# Fitting a minibinder to a Deinococcus acyl-CoA thioester hydrolase

An arginine in a target loop marks this site, offering both a positive charge and a long stem to pack against. The target is an acyl-CoA thioester hydrolase from Deinococcus.

Target sequence: MSVSIQTTIRVRYAETDMMGVVHHATYPVWFEVGRTDLMRELGLPYTEIEARGYYLMLSGLNVEYRRAARYDDELTVTTQISAIRSRTVTFIYQVLRGEELVATGETRHITTDKQYRPARMPEDVLKALGG

Starting binder, 71 residues: SEFEELLREMRENADVEFFDDGEVIATLETPEGTYYFFFERDADGRPTLQFLVLAQGDNFTSYDPNGRRVQ

Folding the sequences together gives this model.
């Protein structure tokens, strides 16, 4: 069973249009916050991964928008790893306002070395991620 | 099409690595950069293309299995 994390977001005015509705491009930013929180919870903050010589390079992004979010909404981003391979990692996301589903998403990442070539992460890292 | 030609070149010239977890990666060097084709083996062991990227330094351009550019 993969670990999931919940991240609380309070919608800021800068994240909305003139009508107070969240811009579609904001959701990937919230996914990044959730993904960063999940990695930190697993004991593998991005700074640790990068210090060990690896990058997670975004190679795919999907967002499904269900309902508008508005200024000052309190949202929960639930983030979890849906697939882990030796050179790829996939995260999935749900954005909720209480029980109401606002959006879902998925990001796919290639693990690379410092030369941006696909590379296998160390076994202890893969195991911590659920591999 | 250009994508069909790329797939043919990959079949003929790519360096293919098979991994125990079912991931398969074909690597093709071209003048434009390095293509990485990502496959997963199905229950019958057949590799099915999932996506590919063109790497040009730190810039990755991603394509779906039909050759359409994605984010």
């Amino acid at each position: 069973m993969s670990v999931s994390i919940q991240t609380t977001i309070r919608v800021r005015y800068a994240e909305t249009d003139m009508m107070g509705v969240v811009h579609h491009a904001t959701y990937p930013v919230w996914f990044e916050v959730g993904r960063t929180d999940l990695m930190r919870e697993l004991g593998l903050p991005y700074t640790e991964i990068e210090a060990r010589g690896y990058y997670l390079m975004l190679s795919g992004l999907n967002v499904e928008y269900r309902r508008a979010a508005r200024y000052d909404d309190e949202l929960t981003v639930t983030t979890q790893i849906s697939a882990i391979r030796s050179r790829t990692v996939t995260f999935i996301y749900q954005v909720l306002r209480g029980e109401e589903l606002v959006a879902t998403g998925e990001t796919r990442h290639i693990t690379t070395d410092k030369q941006y070539r696909p590379a296998r992460m160390p076994e202890d890292v893969l195991k911590a991620l659920g591999g | 099409s250009e994508f069909e030609e790329l797939l043919r070149e990959m079949r003929e010239n790519a360096d293919v690595e098979f991994f125990d977890d079912g991931e398969v990666i074909a690597t093709l060097e071209t003048p434009e950069g390095t293509y990485y084709f990502f496959f997963e083996r199905d229950a019958d062991g057949r590799p099915t293309l999932q996506f590919l990227v063109l790497a040009q330094g730190d810039n990755f351009t991603s394509y779906d299995p039909n050759g359409r550019r994605v984010q």

That arginine, target R85, begins in a salt bridge with binder E40. Binder D21 and E23 hydrogen-bond to the same loop, while binder F38, F51, V53 and F60 gather around target I110.

All structures and outcomes here are computed predictions, not measurements. Each trial makes substitutions in the reference, the best binder so far.

## Trial 1: D58S and S62E

Q: What follows from moving a negative charge with D58S and S62E?

A: Predicted affinity holds steady, and the reference stays. Binder residue 58 still touches target Y116. E62 replaces a backbone hydrogen bond to target S59 with a side-chain one and forms a salt bridge with target R108, but two bonds to the target loop's backbone disappear.

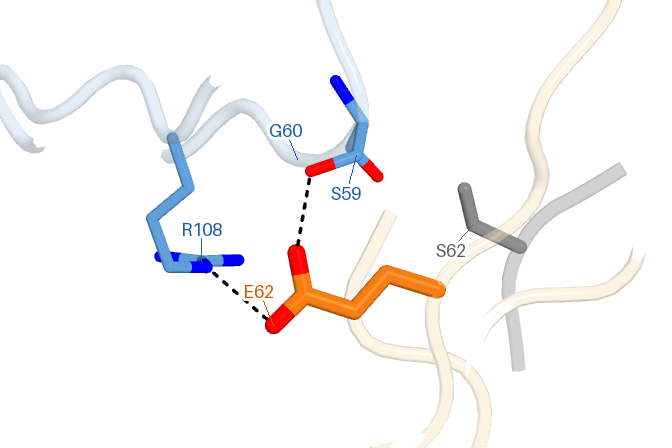
S62E near target S59 and R108, with the old side chain gray, the new one orange and target residues blue. Here and below, any dashes link polar atoms that lie close in one sampled model; a bond that most other predictions lack is treated as absent in the text.

## Trial 2: E23N and F38S

Q: How do the smaller side chains of E23N and F38S fare?

A: Predicted affinity falls sharply, and the binder cannot be placed reliably. E23 had hydrogen-bonded to target S86, R87 and T88, while F38 covered target T88 and I110. Either loss could be responsible.

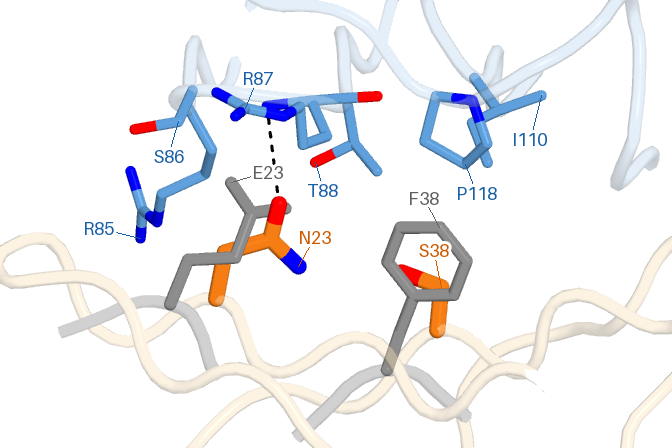
E23N and F38S beside target S86, R87, T88 and I110.

## Trial 3: Y36K, F60S and Q71A

Q: What do Y36K, F60S and Q71A do together?

A: They are expected to hurt badly, and no dependable binding arrangement emerges. Y36 had rested on target P118, and F60 on target I110 and Y116. Q71 only grazed the target, so the missing rings are the likelier cause.

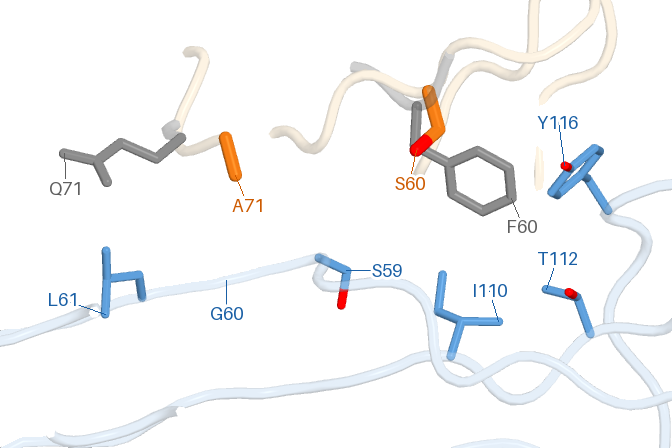
F60S and Q71A, overlaid on the reference pose, near target G60, L61, I110 and Y116.

## Trial 4: D20E

Q: Does lengthening a loop side chain with D20E matter?

A: By the model, binding is about as likely as before. Neither acid makes lasting contact with the target.

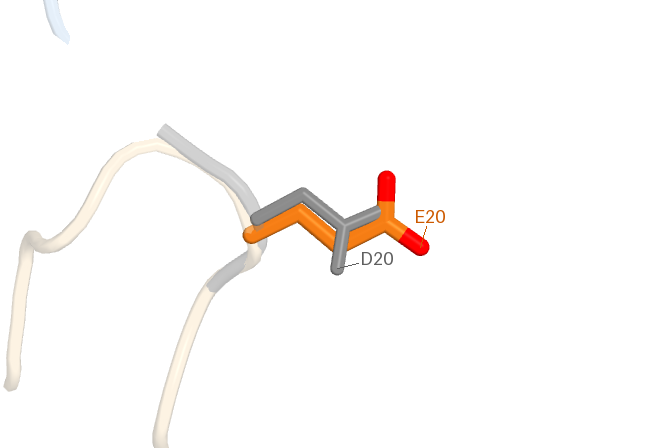
D20E, with no target residue close enough to draw.

## Trial 5: Y36L and E40F

Q: What happens when Y36L and E40F make strand 3 more hydrophobic?

A: Predicted affinity falls, and the pose becomes uncertain. The pair removes both the ring against target P118 and the charge paired with target R85, so their effects cannot be separated.

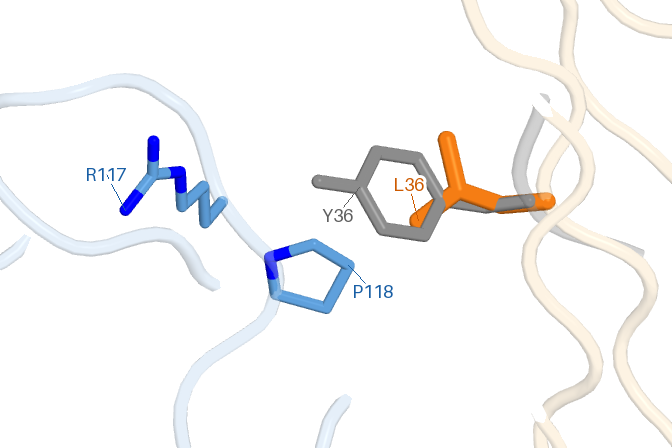
Y36L beside target R117 and P118.

## Trial 6: L52F, A55V and S62A

Q: How does the binder respond to L52F, A55V and S62A?

A: It is more likely to bind, by the model, and becomes the reference. On strand 4, V55 reaches target Y116, which alanine did not, while residue 52 still lacks a steady contact. A62 trades a hydrogen bond for packing against target S59. Added nonpolar contact may explain the gain, though no substitution is isolated.

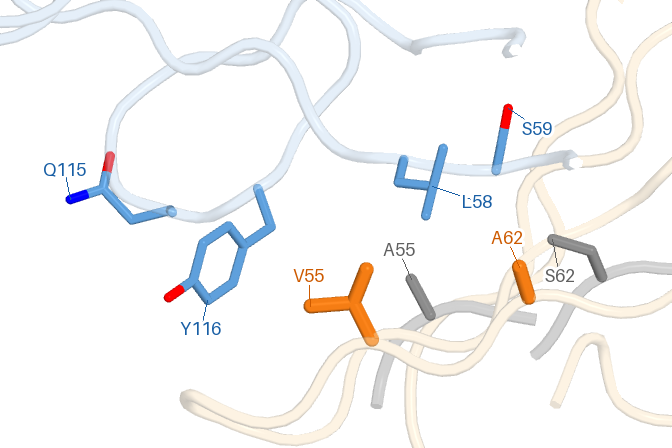
S62A and A55V with target S59 and Y116.

## Trial 7: F19E and Y36W

Q: What comes of adding an acid and enlarging a ring through F19E and Y36W?

A: The pair is expected to hurt. Residue 19 exchanges packing on target S86 and R87 for salt bridges with target R87 and R120. W36 keeps target P118 but loses R117. Binder E23 also loses its bonds to the target loop's backbone, which may outweigh the new charge pairs.

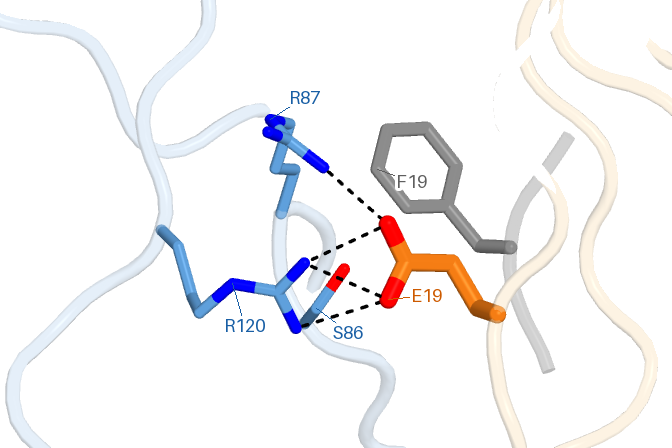
F19E among target S86, R87 and R120.

## Trial 8: I25L

Q: Does shifting a side-chain branch with I25L make a difference?

A: Predicted affinity barely moves, so the reference keeps isoleucine. This strand 2 residue switches from target R87 to P118, apparently an even trade.

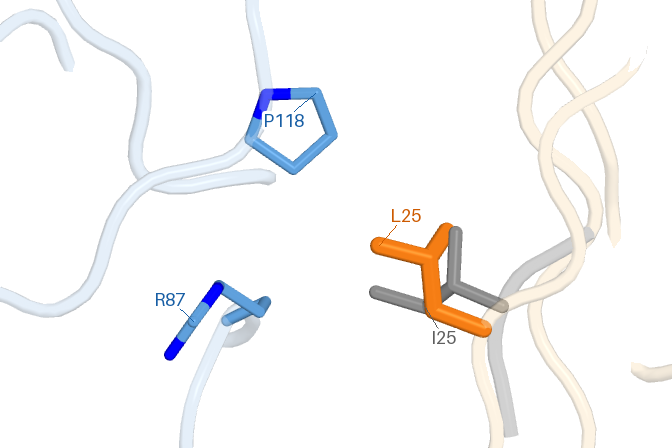
I25L with target R87 and P118.

## Trial 9: Y36F, E40F and A62E

Q: Where do Y36F, E40F and A62E lead?

A: Binding is far less likely, by the model, with no trustworthy pose. F36 retains a ring, but F40 cannot form the salt bridge to target R85, and E62 adds charge where alanine met target S59. Losing E40 is a suspect shared with trial 5.

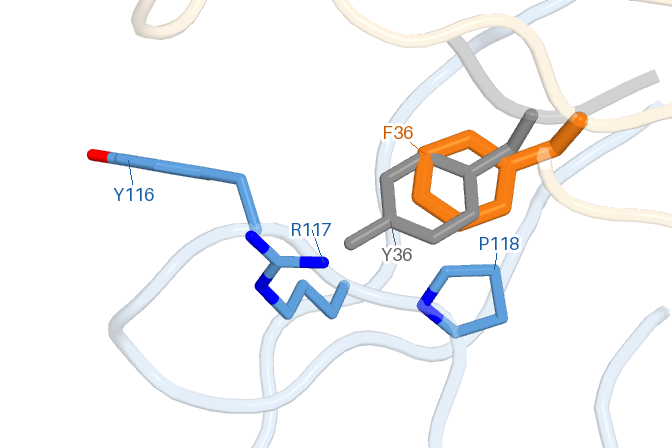
Y36F near target Y116, R117 and P118.

## Trial 10: D21E and A62I

Q: What is the effect of the larger side chains in D21E and A62I?

A: Predicted affinity falls steeply, leaving the binder's placement unresolved. D21 had hydrogen-bonded to target R85 and S86, a fit that may require a short side chain. Isoleucine could also crowd target S59.

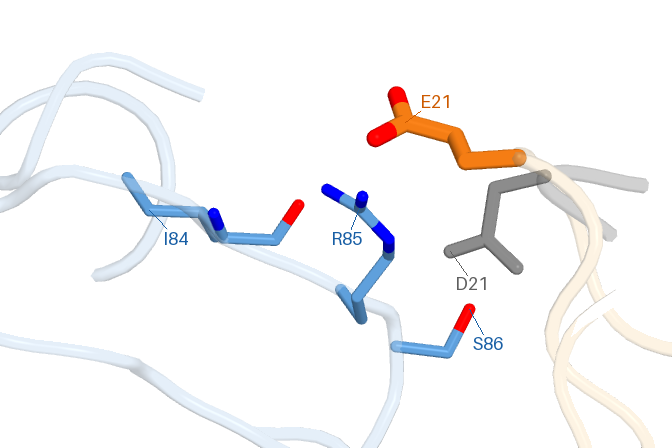
D21E beside target R85 and S86.

## Trial 11: E23Q and F51Y

Q: How do E23Q and F51Y fare together?

A: They are expected to hurt. Q23 keeps hydrogen bonds to target R87 and T88, loses the one to S86 and leans on R85. Y51 retains target S59, R108 and I110 but loses T88, while bringing a hydroxyl into a packed surface.

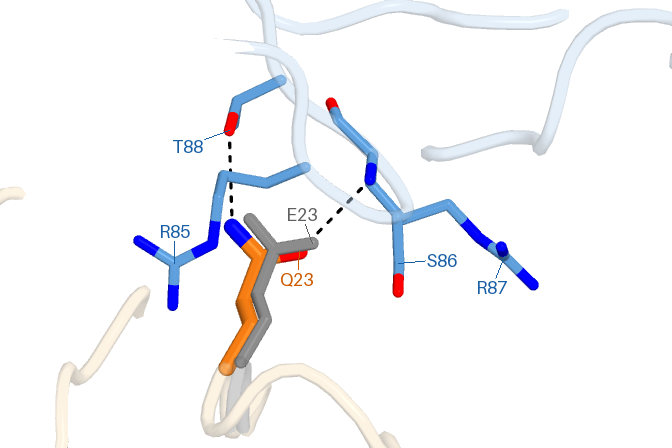
E23Q with target R85, S86, R87 and T88.

## Trial 12: E23Q

Q: What does E23Q do alone?

A: Predicted affinity rises, and Q23 joins the reference. It again bonds to target T88 and the R87 backbone, and its packing shifts from target R87 to R85. An amide can donate as well as accept hydrogen bonds, but the contacts do not clearly explain the gain. The comparison identifies F51Y as the liability in trial 11.

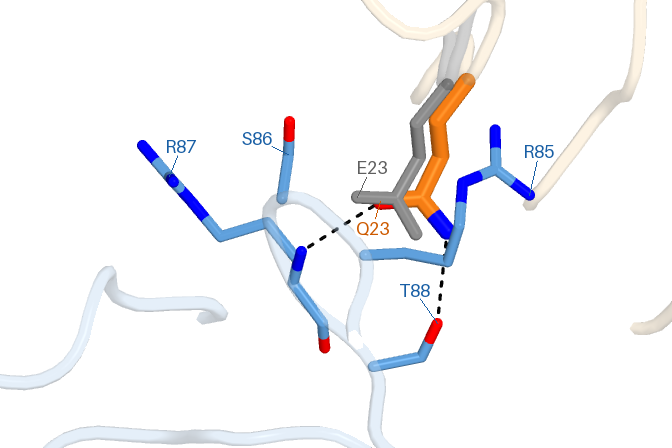
E23Q alongside target R85 through T88.

## Trial 13: Q23E and E40F

Q: What if Q23E restores one acid while E40F removes another?

A: The design is less likely to bind, by the model. E23 bonds to target S86, R87 and T88, yet reverses a favorable substitution. F40 lies against target R85, which loses its salt bridges to binder residues 40 and 21. Both substitutions may contribute.

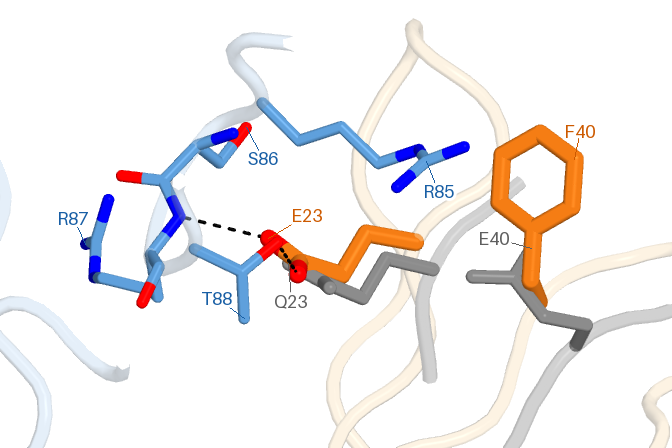
Q23E and E40F near target R85, S86, R87 and T88.

## Trial 14: I25L and F38V

Q: How does I25L behave when paired with F38V?

A: The combination is expected to help and becomes the reference. F38 had covered target T88, I110 and P118, whereas V38 only brushes the first two. L25 moves from target R87 to P118, binder F51 gains target T88, and binder V70 reaches target S59 and G60. Since I25L alone was neutral earlier, the smaller valine may let its neighbors repack.

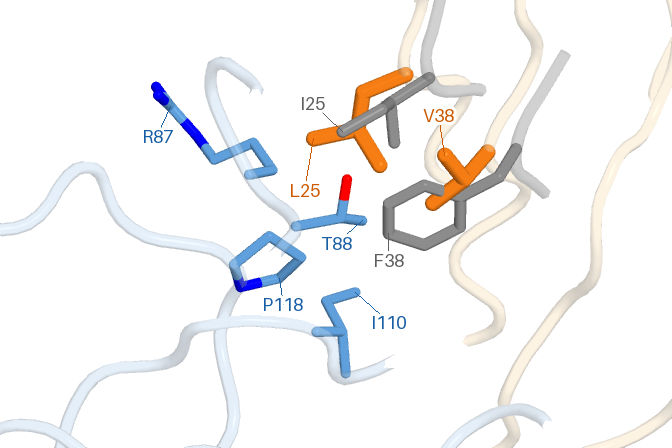
F38V and I25L with target R87, T88, I110 and P118.

## Trial 15: E17Q, D21L and A62I

Q: What results from E17Q, D21L and A62I?

A: Predicted affinity falls a long way, and no reliable pose is found. E17 hardly met target R87, but leucine cannot reproduce the side-chain hydrogen bonding of D21 at target S86. As in trial 10, isoleucine near target S59 clouds the interpretation.

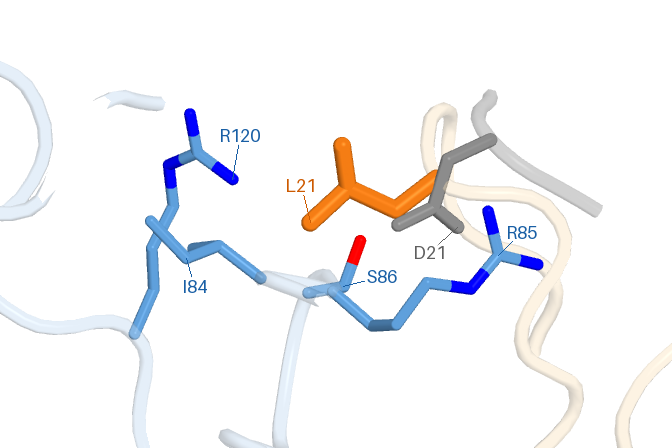
D21L, overlaid on the reference pose, near target R85, S86 and R120.

## Trial 16: D58E

Q: Does the extra reach of D58E change anything?

A: It is expected to make little difference and is not kept. Either acid merely skims target Y116 from this binder loop.

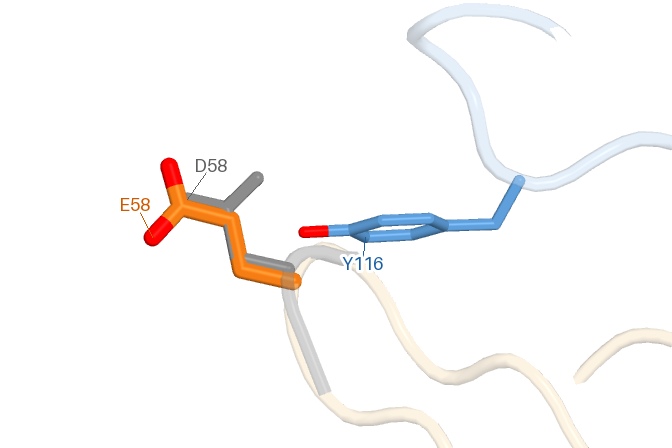
D58E beside target Y116.

## Trial 17: E40W and F60L

Q: What happens when E40W adds an aromatic side chain and F60L removes one?

A: By the model, binding becomes much less likely. W40 contacts target R85 without pairing its charge, and L60 keeps target M57 and Y116 but loses I110. Two hydrogen bonds to the target loop also vanish, suggesting damage to both polar and nonpolar patches.

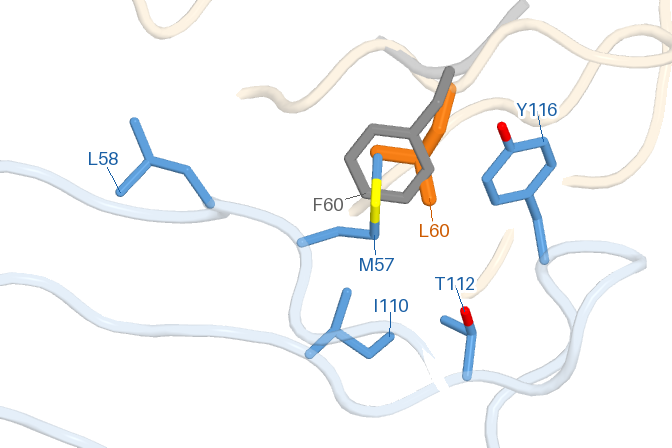
F60L among target M57, I110 and Y116.

## Trial 18: Y36F

Q: What does removing a hydroxyl with Y36F do?

A: Predicted affinity is essentially unchanged, so tyrosine stays. Both rings rest on target R117 and P118, suggesting the hydroxyl is dispensable. A new salt bridge from binder E29 to target R117 brings no evident gain.

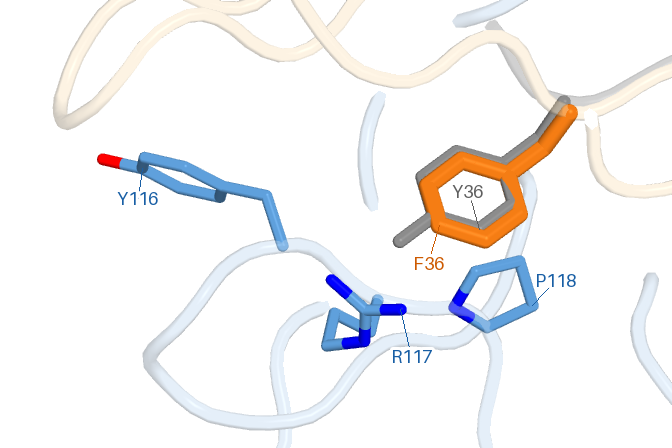
Y36F with target Y116, R117 and P118.

## What this target wants

The best design comes from trial 14 and carries E23Q, I25L, F38V, L52F, A55V and S62A. Its predicted affinity is far above the starting binder's, and its interface is modelled with confidence.

Final sequence: SEFEELLREMRENADVEFFDDGQVLATLETPEGTYYFVFERDADGRPTLQFFVLVQGDNFTAYDPNGRRVQ

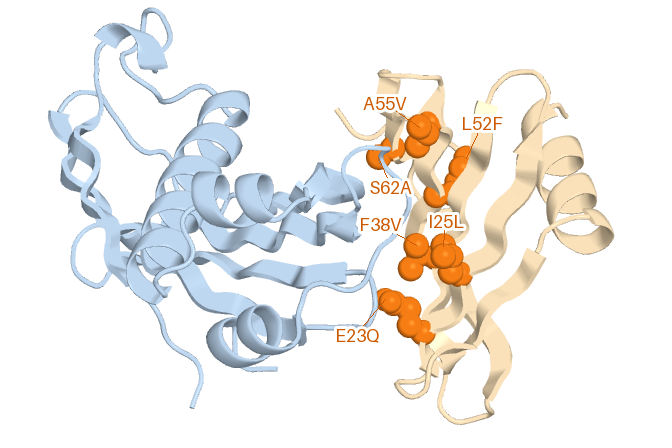
The final complex, with the target pale blue, the binder pale orange and side chains that differ from the start as orange spheres.

Along target R85 to T88, the predictions favor a short acid at binder position 21, glutamine at 23 and glutamate at 40, with F19 packing alongside. Around target I110 they favor phenylalanines at 51 and 60, with valine at 38. Target Y116 to P118 suits binder V55, L25 and tyrosine or phenylalanine at 36, while a small alanine at 62 fits against target S59.

The predictions argue against tyrosine at binder position 51. They also disfavor aromatics at 40, replacing D21, shrinking F60 and isoleucine at 62, although these warnings rest on combined substitutions. Extra salt bridges do not by themselves ensure higher predicted affinity.